Engineer: The target is a UspA domain-containing protein from Halobacteria: MYTVLVAIDDDRERALEQAEAIADLPGRDEVEAILFHNFEDNPEGASVNQVAAVRRAREKLEDAGVTVQLAEGSGESTESILDAADDHDVDAVCVAARKRTPAGKVLFGSVTQGVILSSSRPVIVCGEA

The starting antibody Fv is: VH: QVQLQQSGPRLVRPSQTLSLTCAISGDSIRNSKYAWSWIRQSPSRGLEWLGRTDYLEEWWNDYAVSVKSRITVNPDTSRNQFTLQLNSVTPEDTALYYCARSIFLAGIDLFEYWGQGTLVTVSS VL: QSALTQPASVSGSPGQSITISCTGTSSDIHLVDRVTWYQQHPDKAPKVLLYYVNRRASGVSSRFSGSKSGNTASLTISGLQAEDQADYHCSSRANVLDEVFGGGTKLTVL

Co-folded model of the target and the binder:
Amino acid sequence: MYTVLVAIDDDRERALEQAEAIADLPGRDEVEAILFHNFEDNPEGASVNQVAAVRRAREKLEDAGVTVQLAEGSGESTESILDAADDHDVDAVCVAARKRTPAGKVLFGSVTQGVILSSSRPVIVCGEA
Amino acid sequence: QVQLQQSGPRLVRPSQTLSLTCAISGDSIRNSKYAWSWIRQSPSRGLEWLGRTDYLEEWWNDYAVSVKSRITVNPDTSRNQFTLQLNSVTPEDTALYYCARSIFLAGIDLFEYWGQGTLVTVSS
Amino acid sequence: QSALTQPASVSGSPGQSITISCTGTSSDIHLVDRVTWYQQHPDKAPKVLLYYVNRRASGVSSRFSGSKSGNTASLTISGLQAEDQADYHCSSRANVLDEVFGGGTKLTVL
């Protein structure tokens, strides 16, 4: 199995775009997606199952035949994502880009930029052009 | 105080559909903190989680692989209840059926409140 | 055939301590990391005793404690009493969504 940690925030459209990117990978029946959500201020409470963006991404991937696992973390998002990638020994990390500015530049949030700069694994940046 | 009250027939013939109802008092079936499950118990297999329904912006269902092709769990918001339908039953479906409310916690489902149980016999 | 294996029965005398085990499969070494324990008296629904291995549910006596080591979670009942005679079930999350139960353990107080 090729394992991808998919870092999903609360935005449903970004989550669906990430799911579509994974679902379109060649050999998707050999891909495992770990849908990961970080709760910055949630030391013991909510389940990842309470995040609507995660529920919708899971549905999309399972409909496409991708194997799905769920995970949650807490604390600072960049560190949490990188720690989860290490804990699950993933092959790659998937993060979202923000929309283009009116000037046409693609912006990364601080979390996405931090993951790109700090990951020792391939980073798949998913987003709209 | 949350209470779960079960109802439904106790004898079902093979190949028919087993149907049970769980009425909820003291909480709303639309409360997104909780999920609403069916669990059965038999001497040969012990406790088995069968499926759940929950509301998070829309209704979601999840079913155990062992029964996924035969099961439906339906919420009824107007009556604050949910039902189990298990199609094409065989004598192996004879069991004590419980409904239960769970709370979603990180990494687990915790079944805090249970109905009184309904023993359903599948026999000719 | 459950992913969680419990002994079918255990017994003890009043005042003793007993331990009930719940062992996951070798293919999922994390299966017992967040085990829940339920107590079930005859003709009654299960009642939560412990969750997250060692956290007691509200109103549960401190005589009930939990631990894990390797791929095995354990429920310990100290100061065994006659009313502890019941069935005990462990459970955990297997796969994405499925909560699985062990086969159950019948505790007899002699």

Analyst: All structures and binding changes here are computed predictions, not measurements.

Engineer: Numbering each chain sequentially, with H: for heavy, L: for light and no prefix for the target, what's the likely effect of valine in place of H:Leu56 and arginine in place of L:His30?

Analyst: H:Leu56, in CDR-H2, rests against Gln50 and Ala52; L:His30, in CDR-L1, has no steady contact. Likely a large loss in binding. No reliable pose emerges to show which replacement is responsible.

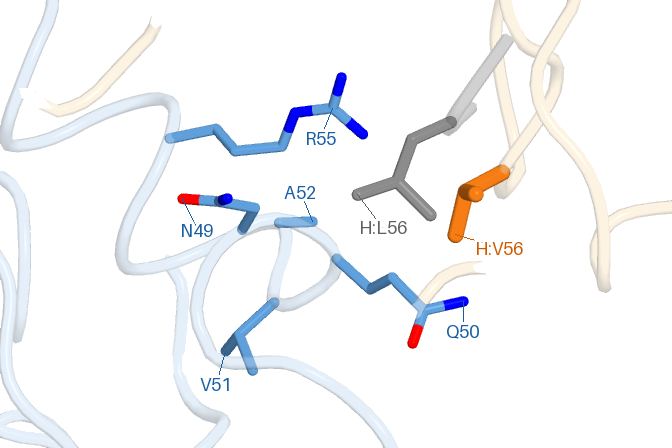
Valine in place of H:Leu56 near Gln50 and Ala52, with the old side chain gray, the new orange and target residues blue. These views use one predicted model apiece and draw its polar contacts as dashes; some don't hold up in repeat predictions, and the text doesn't count them.

Engineer: Is a variant with glycine in place of H:Ala106 and proline in place of H:Gly107 tighter or looser?

Analyst: In CDR-H3, H:Ala106 hydrogen-bonds backbone to backbone with Gly45 and touches Glu72, which the H:Gly107 backbone bonds. Predicted to be much looser. The complex cannot be placed confidently, so contacts offer no explanation.

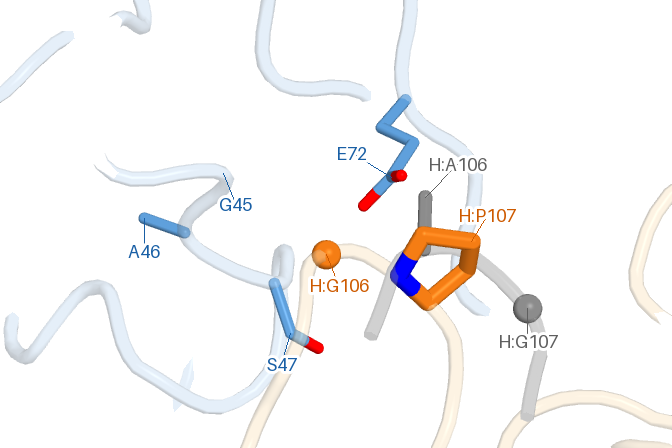
Glycine and proline in place of H:Ala106 and H:Gly107, near Gly45 and Glu72.

Engineer: Imagine valine in place of H:Ala106 and alanine in place of L:Arg93. How would affinity compare?

Analyst: H:Ala106 contacts Gly45 and Glu72, while L:Arg93, in CDR-L3, grazes Asn49. Expected affinity is lower. Valine keeps Glu72 but loses the Gly45 bond, and L:Ala93 makes no lasting contact. Either loss could contribute.

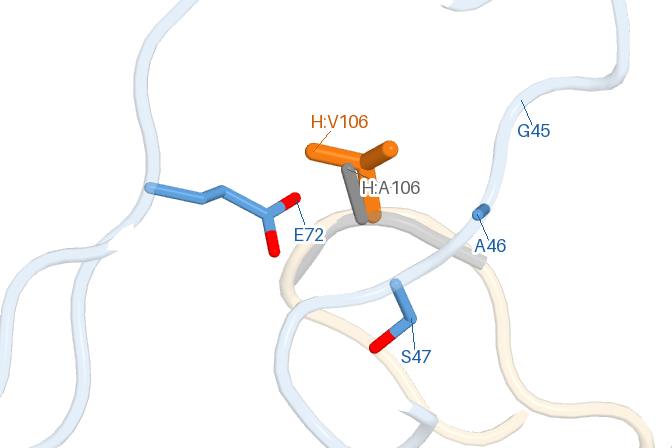
Valine in place of H:Ala106, near Gly45 and Glu72.

Engineer: What's the likely effect of leucine in place of H:Asp54, valine in place of H:Leu56 and glycine in place of L:Val96?

Analyst: H:Asp54 forms a salt bridge with Arg55, H:Leu56 touches Gln50 and Ala52, and L:Val96 lies against Arg58, Gln69 and Leu70. Likely a gain, making this the parent sequence. H:Leu54 packs against Arg55, which now pairs with framework H:Asp62, and H:Val56 keeps both neighbors. The L:Gly96 and H:Ser32 backbones bond Asn49 and Gln50 respectively, although Glu72 loses H:Ala106 and its bridge to L:Arg34. Together, the replacements may seat the target loop more closely.

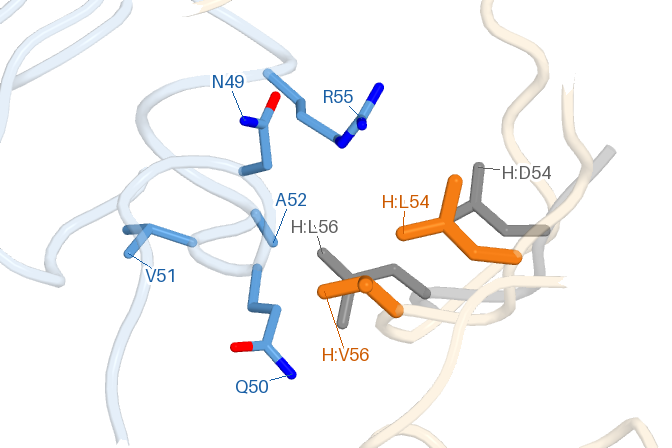
Leucine and valine in place of H:Asp54 and H:Leu56, near Gln50, Ala52 and Arg55.

Engineer: Is binding tighter or looser with valine in place of L:Arg55 and tyrosine in place of L:Asn95?

Analyst: L:Arg55, in CDR-L2, has no stable contact; L:Asn95 touches Gln69 and bonds the Leu70 backbone. Predicted to be looser. L:Val55 stays unengaged, and tyrosine keeps only Gln69. The L:Gly96 bond to Asn49 also goes, though L:Arg34 regains Glu72. The bulky ring may disturb how CDR-L3 meets the target strand.

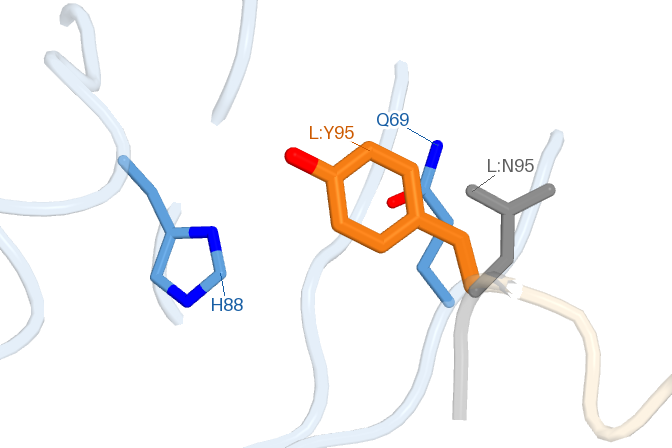
Tyrosine in place of L:Asn95, near Gln69 and His88.

Engineer: How would affinity compare with phenylalanine in place of H:Trp60, glycine in place of H:Ala106 and isoleucine in place of L:Val32?

Analyst: H:Trp60 lies against the helix at Arg55 and Arg56, H:Ala106 now bonds the Ala46 backbone, and L:Val32 has no steady partner. Modelled affinity is lower. Phenylalanine reaches only Arg55, glycine merely brushes the target, and isoleucine adds no contact. Packing at Ala52 and the L:Gly96 bond disappear, while L:Arg34 regains Glu72. The smaller ring may cover the helix less well.

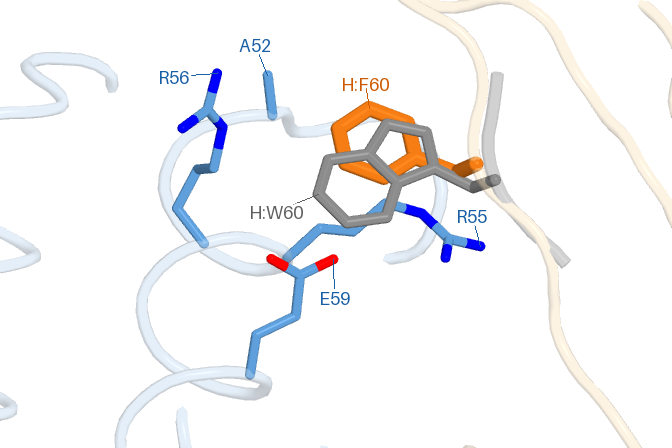
Phenylalanine in place of H:Trp60, near Arg55, Arg56 and Glu59.

Engineer: What should follow from glycine in place of both H:Ala106 and L:Asn95?

Analyst: Their backbones bond Ala46 and Leu70 respectively, and L:Asn95 also touches Gln69. Likely a loss in binding. Both bonds survive and H:Gly106 adds one to Gly45, but the Gln69 packing goes. That loss, or the cost of ordering two more flexible loops, may outweigh the extra bond.

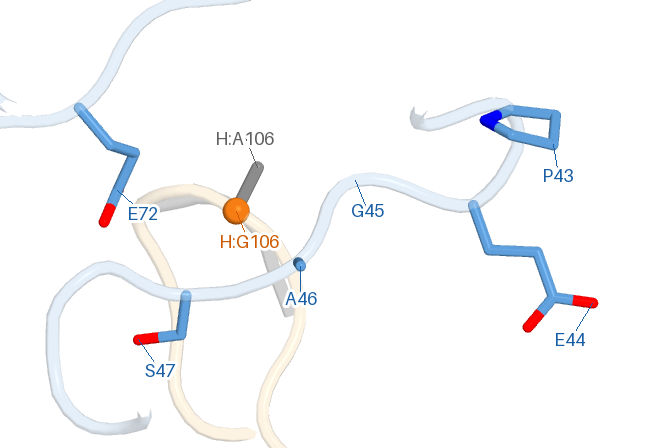
Glycine in place of H:Ala106, near Gly45 and Ala46.

Engineer: Tighter or looser with asparagine in place of H:Phe104 and isoleucine in place of H:Ala106?

Analyst: H:Phe104 covers Ser47, Asn49 and Gln50, and H:Ala106 bonds Ala46. The prediction is looser. Asparagine misses Asn49, while isoleucine trades the backbone bond for packing against Phe39, Asn42 and Glu72. H:Lys33 gains a bond to Gln50, but H:Leu54 leaves Arg55 and L:Gly96 loses Asn49. A poorer fit around Asn49 is one plausible cause.

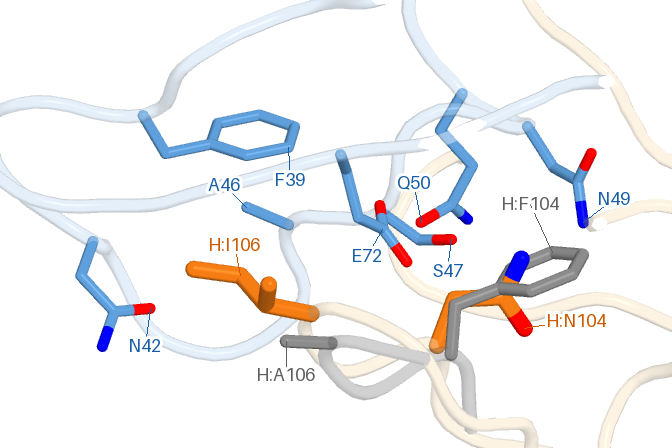
Asparagine and isoleucine in place of H:Phe104 and H:Ala106, near Phe39, Asn49 and Glu72.

Engineer: Imagine the current parent sequence with glycine in place of H:Ala106 and proline in place of H:Gly107. How would affinity compare?

Analyst: The old backbones bond Ala46 and Glu72 respectively. Predicted affinity is higher, and both replacements carry forward. H:Gly106 bonds Gly45 and Ser47, and proline rests against Glu72. Glycine may permit a turn that proline steadies. This same pair fares badly in the starting sequence, so its benefit appears to depend on the three replacements already adopted.

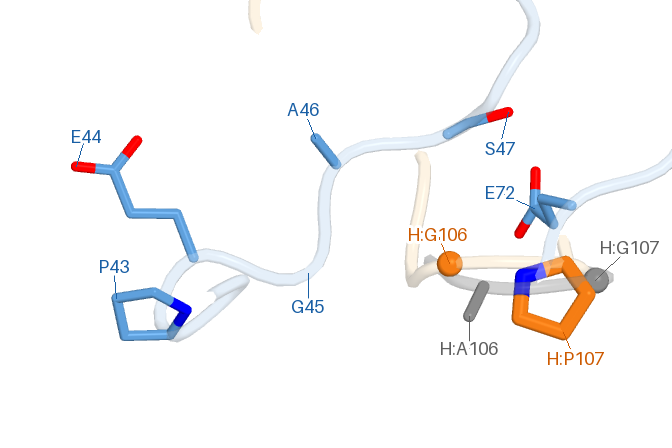
Glycine and proline in place of H:Ala106 and H:Gly107, near Gly45, Ser47 and Glu72.

Engineer: What's the likely effect of methionine in place of both H:Gly106 and L:Gly96?

Analyst: H:Gly106 bonds Gly45 and Ser47; L:Gly96 bonds Asn49. Likely a large loss. There is no dependable pose, so crowding of these close backbone contacts by long side chains is only a guess.

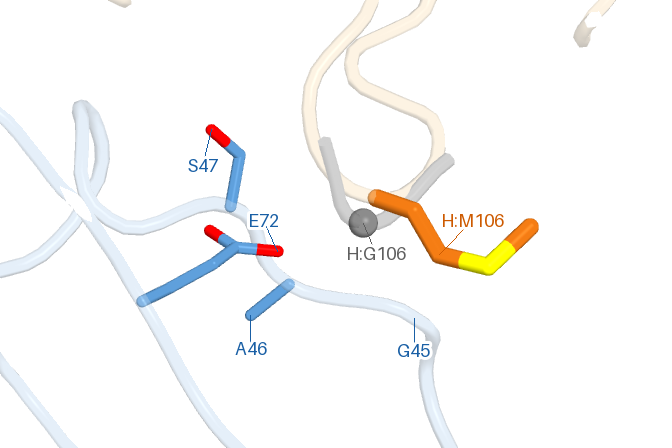
Methionine in place of H:Gly106, near Gly45 and Ser47.

Engineer: Is a variant with lysine in place of H:Arg52 and serine in place of L:Leu97 tighter or looser?

Analyst: H:Arg52, in CDR-H2, sits near the similarly charged Arg55, and L:Leu97 touches Arg58 and Leu70. Predicted to be tighter, so this becomes the parent sequence. Lysine remains near Arg55 but hydrogen-bonds Asn49, and serine bonds Arg58. These bonds may suit the polar surface well enough to offset losing the H:Gly106 bond to Ser47 and the H:Pro107 packing against Glu72.

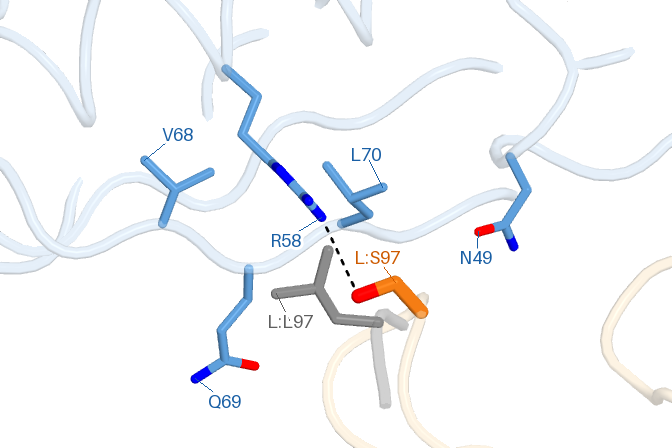
Serine in place of L:Leu97, near Arg58 and Leu70.

Engineer: How would affinity compare with glycine in place of H:Phe104, threonine in place of H:Leu105 and serine in place of H:Pro107?

Analyst: H:Phe104 covers Ser47, Asn49 and Gln50; H:Leu105 grazes Gly45, and H:Pro107 grazes Glu72. Expected affinity is far lower. Serine bonds Glu72, but glycine and threonine only skim the target loop, and H:Lys52 loses Asn49. The new bonds probably cannot make up for the missing ring.

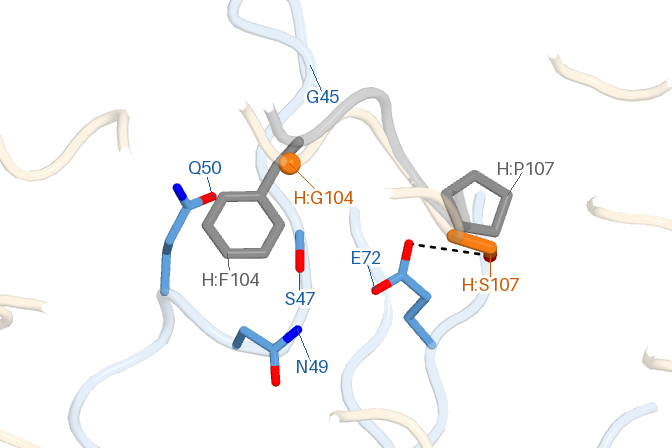
Glycine and serine in place of H:Phe104 and H:Pro107, near Ser47, Gln50 and Glu72.

Engineer: What's the likely effect of glutamate in place of L:Arg93 and isoleucine in place of L:Asn95?

Analyst: L:Arg93 now bonds Ser47 and bridges to Glu72; L:Asn95 holds Gln69 and Leu70. Likely a large loss. Glutamate finds no steady partner, isoleucine meets Thr67, and the pose shifts. Despite new heavy-chain contacts with Arg12, Ser47 and Arg55, bonds to Asn49 and Gly45 vanish. Repulsion from Glu72 and the lost strand contact could both contribute.

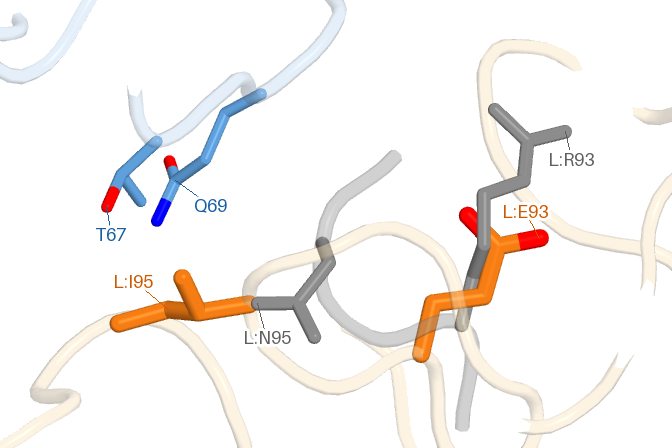
Glutamate and isoleucine in place of L:Arg93 and L:Asn95, with Thr67 and Gln69 shown and the old binder overlaid on the new pose.

Engineer: Tighter or looser with threonine in place of H:Phe104 and serine in place of H:Leu105?

Analyst: H:Phe104 spans Ser47, Asn49 and Gln50, while H:Leu105 just reaches Gly45. Much looser, by prediction. Threonine touches Ser47 and bonds Gln50, and serine still brushes Gly45, but Asn49 loses both the ring and its H:Lys52 bond. A small polar side chain seems a poor substitute for broad packing.

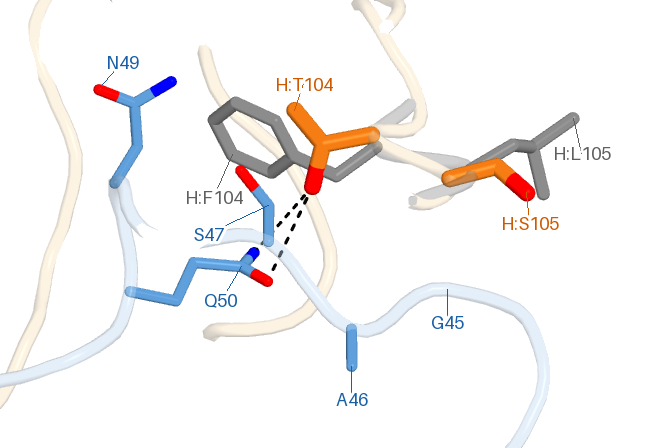
Threonine and serine in place of H:Phe104 and H:Leu105, near Ser47, Asn49 and Gln50.

Engineer: Imagine aspartate in place of H:Leu54, phenylalanine in place of H:Pro107 and valine in place of L:Gly96. How would affinity compare?

Analyst: H:Leu54 now packs against Asn49, which L:Gly96 bonds, and H:Pro107 skims Glu72. Computed affinity is far lower. In a shifted pose, aspartate bridges to Arg55, phenylalanine meets Ala71 and Glu72, and valine meets Arg58 and Leu70. H:Lys52 loses Asn49 and H:Phe104 loses Ser47, suggesting that these helix and strand contacts come at the target loop's expense.

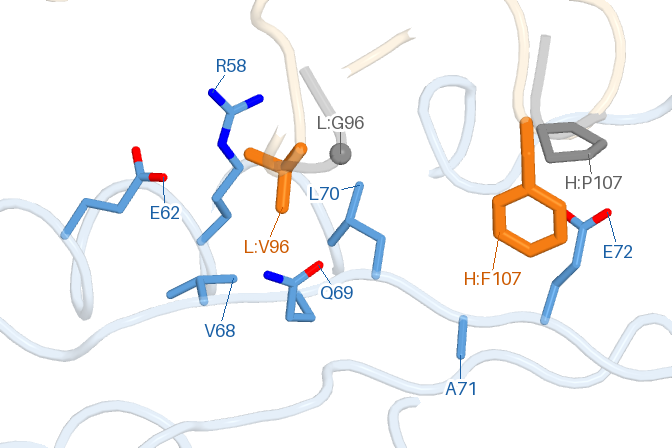
Phenylalanine and valine in place of H:Pro107 and L:Gly96, near Arg58, Leu70 and Glu72, with the old binder overlaid on the new pose.

Engineer: What should follow from phenylalanine in place of H:Glu57, alanine in place of H:Gly106 and arginine in place of H:Pro107?

Analyst: H:Glu57 pairs with Arg12 and touches Ala52, H:Gly106 bonds Gly45, and H:Pro107 grazes Glu72. Likely a large loss. Removing a salt bridge while reshaping CDR-H3 could be costly, but no trustworthy pose supports an explanation.

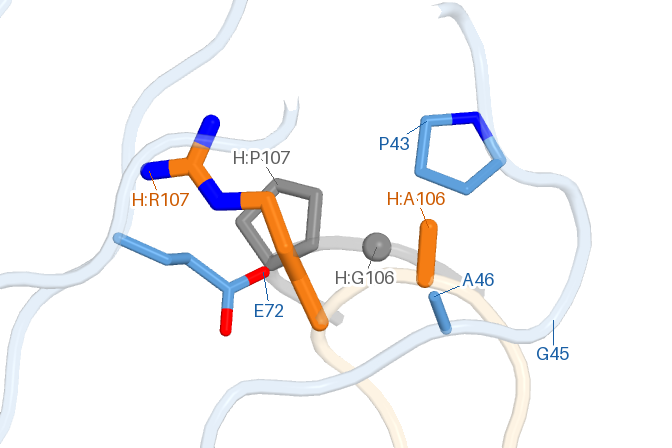
Alanine and arginine in place of H:Gly106 and H:Pro107, near Gly45 and Glu72.

Engineer: Is binding tighter or looser with histidine in place of both H:Phe104 and H:Gly106, and asparagine in place of L:His30?

Analyst: H:Phe104 covers Ser47, Asn49 and Gln50, H:Gly106 bonds Gly45, and L:His30 brushes Asp87. Predicted to be much looser. Both histidines preserve those contacts, H:His106 adds a bond to Glu72, and asparagine grazes His88. However, H:Lys52 loses Asn49 and L:Arg93 loses Ser47, so the replacements may unsettle neighboring hydrogen bonds.

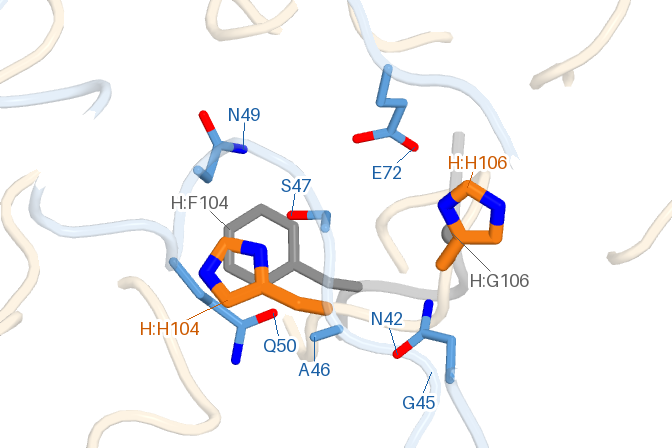
Histidine in place of H:Phe104 and H:Gly106, near Gly45, Asn49 and Glu72.

Engineer: Which sequence comes out best overall?

Analyst: The one carrying H:Lys52, H:Leu54, H:Val56, H:Gly106, H:Pro107, L:Gly96 and L:Ser97. It has a confidently modelled interface and is predicted to bind far better than the start: VH: QVQLQQSGPRLVRPSQTLSLTCAISGDSIRNSKYAWSWIRQSPSRGLEWLGKTLYVEEWWNDYAVSVKSRITVNPDTSRNQFTLQLNSVTPEDTALYYCARSIFLGPIDLFEYWGQGTLVTVSS VL: QSALTQPASVSGSPGQSITISCTGTSSDIHLVDRVTWYQQHPDKAPKVLLYYVNRRASGVSSRFSGSKSGNTASLTISGLQAEDQADYHCSSRANGSDEVFGGGTKLTVL

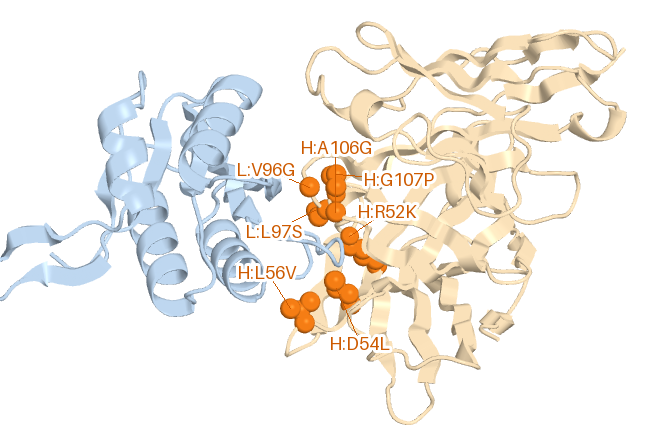
The final complex, with the target pale blue, the binder pale orange and side chains that differ from the start as orange spheres.

Engineer: What does this target want from a binder?

Analyst: The predictions favor a close fit to the loop from Gly45 to Gln50. That means a broad hydrophobic ring at H:Phe104, aliphatic packing from H:Leu54 and H:Val56, a hydrogen-bond donor at H:Lys52, and backbone bonds from H:Gly106 and L:Gly96, with H:Pro107 perhaps shaping CDR-H3.

The helical arginines suit acidic partners at H:Glu57, H:Glu58 and H:Asp62, the large ring of H:Trp60 and the small hydroxyl of L:Ser97. Along the strand, the favored arrangement has L:Asn95 against Gln69 and Leu70, and positive L:Arg93 facing Glu72.

Because replacements come in groups, individual preferences remain inferences. Still, the predictions argue against shrinking H:Phe104 or H:Trp60, adding bulk at H:Gly106 or L:Gly96, reversing the charge of L:Arg93, or gaining contacts elsewhere at the cost of the bonds to Asn49.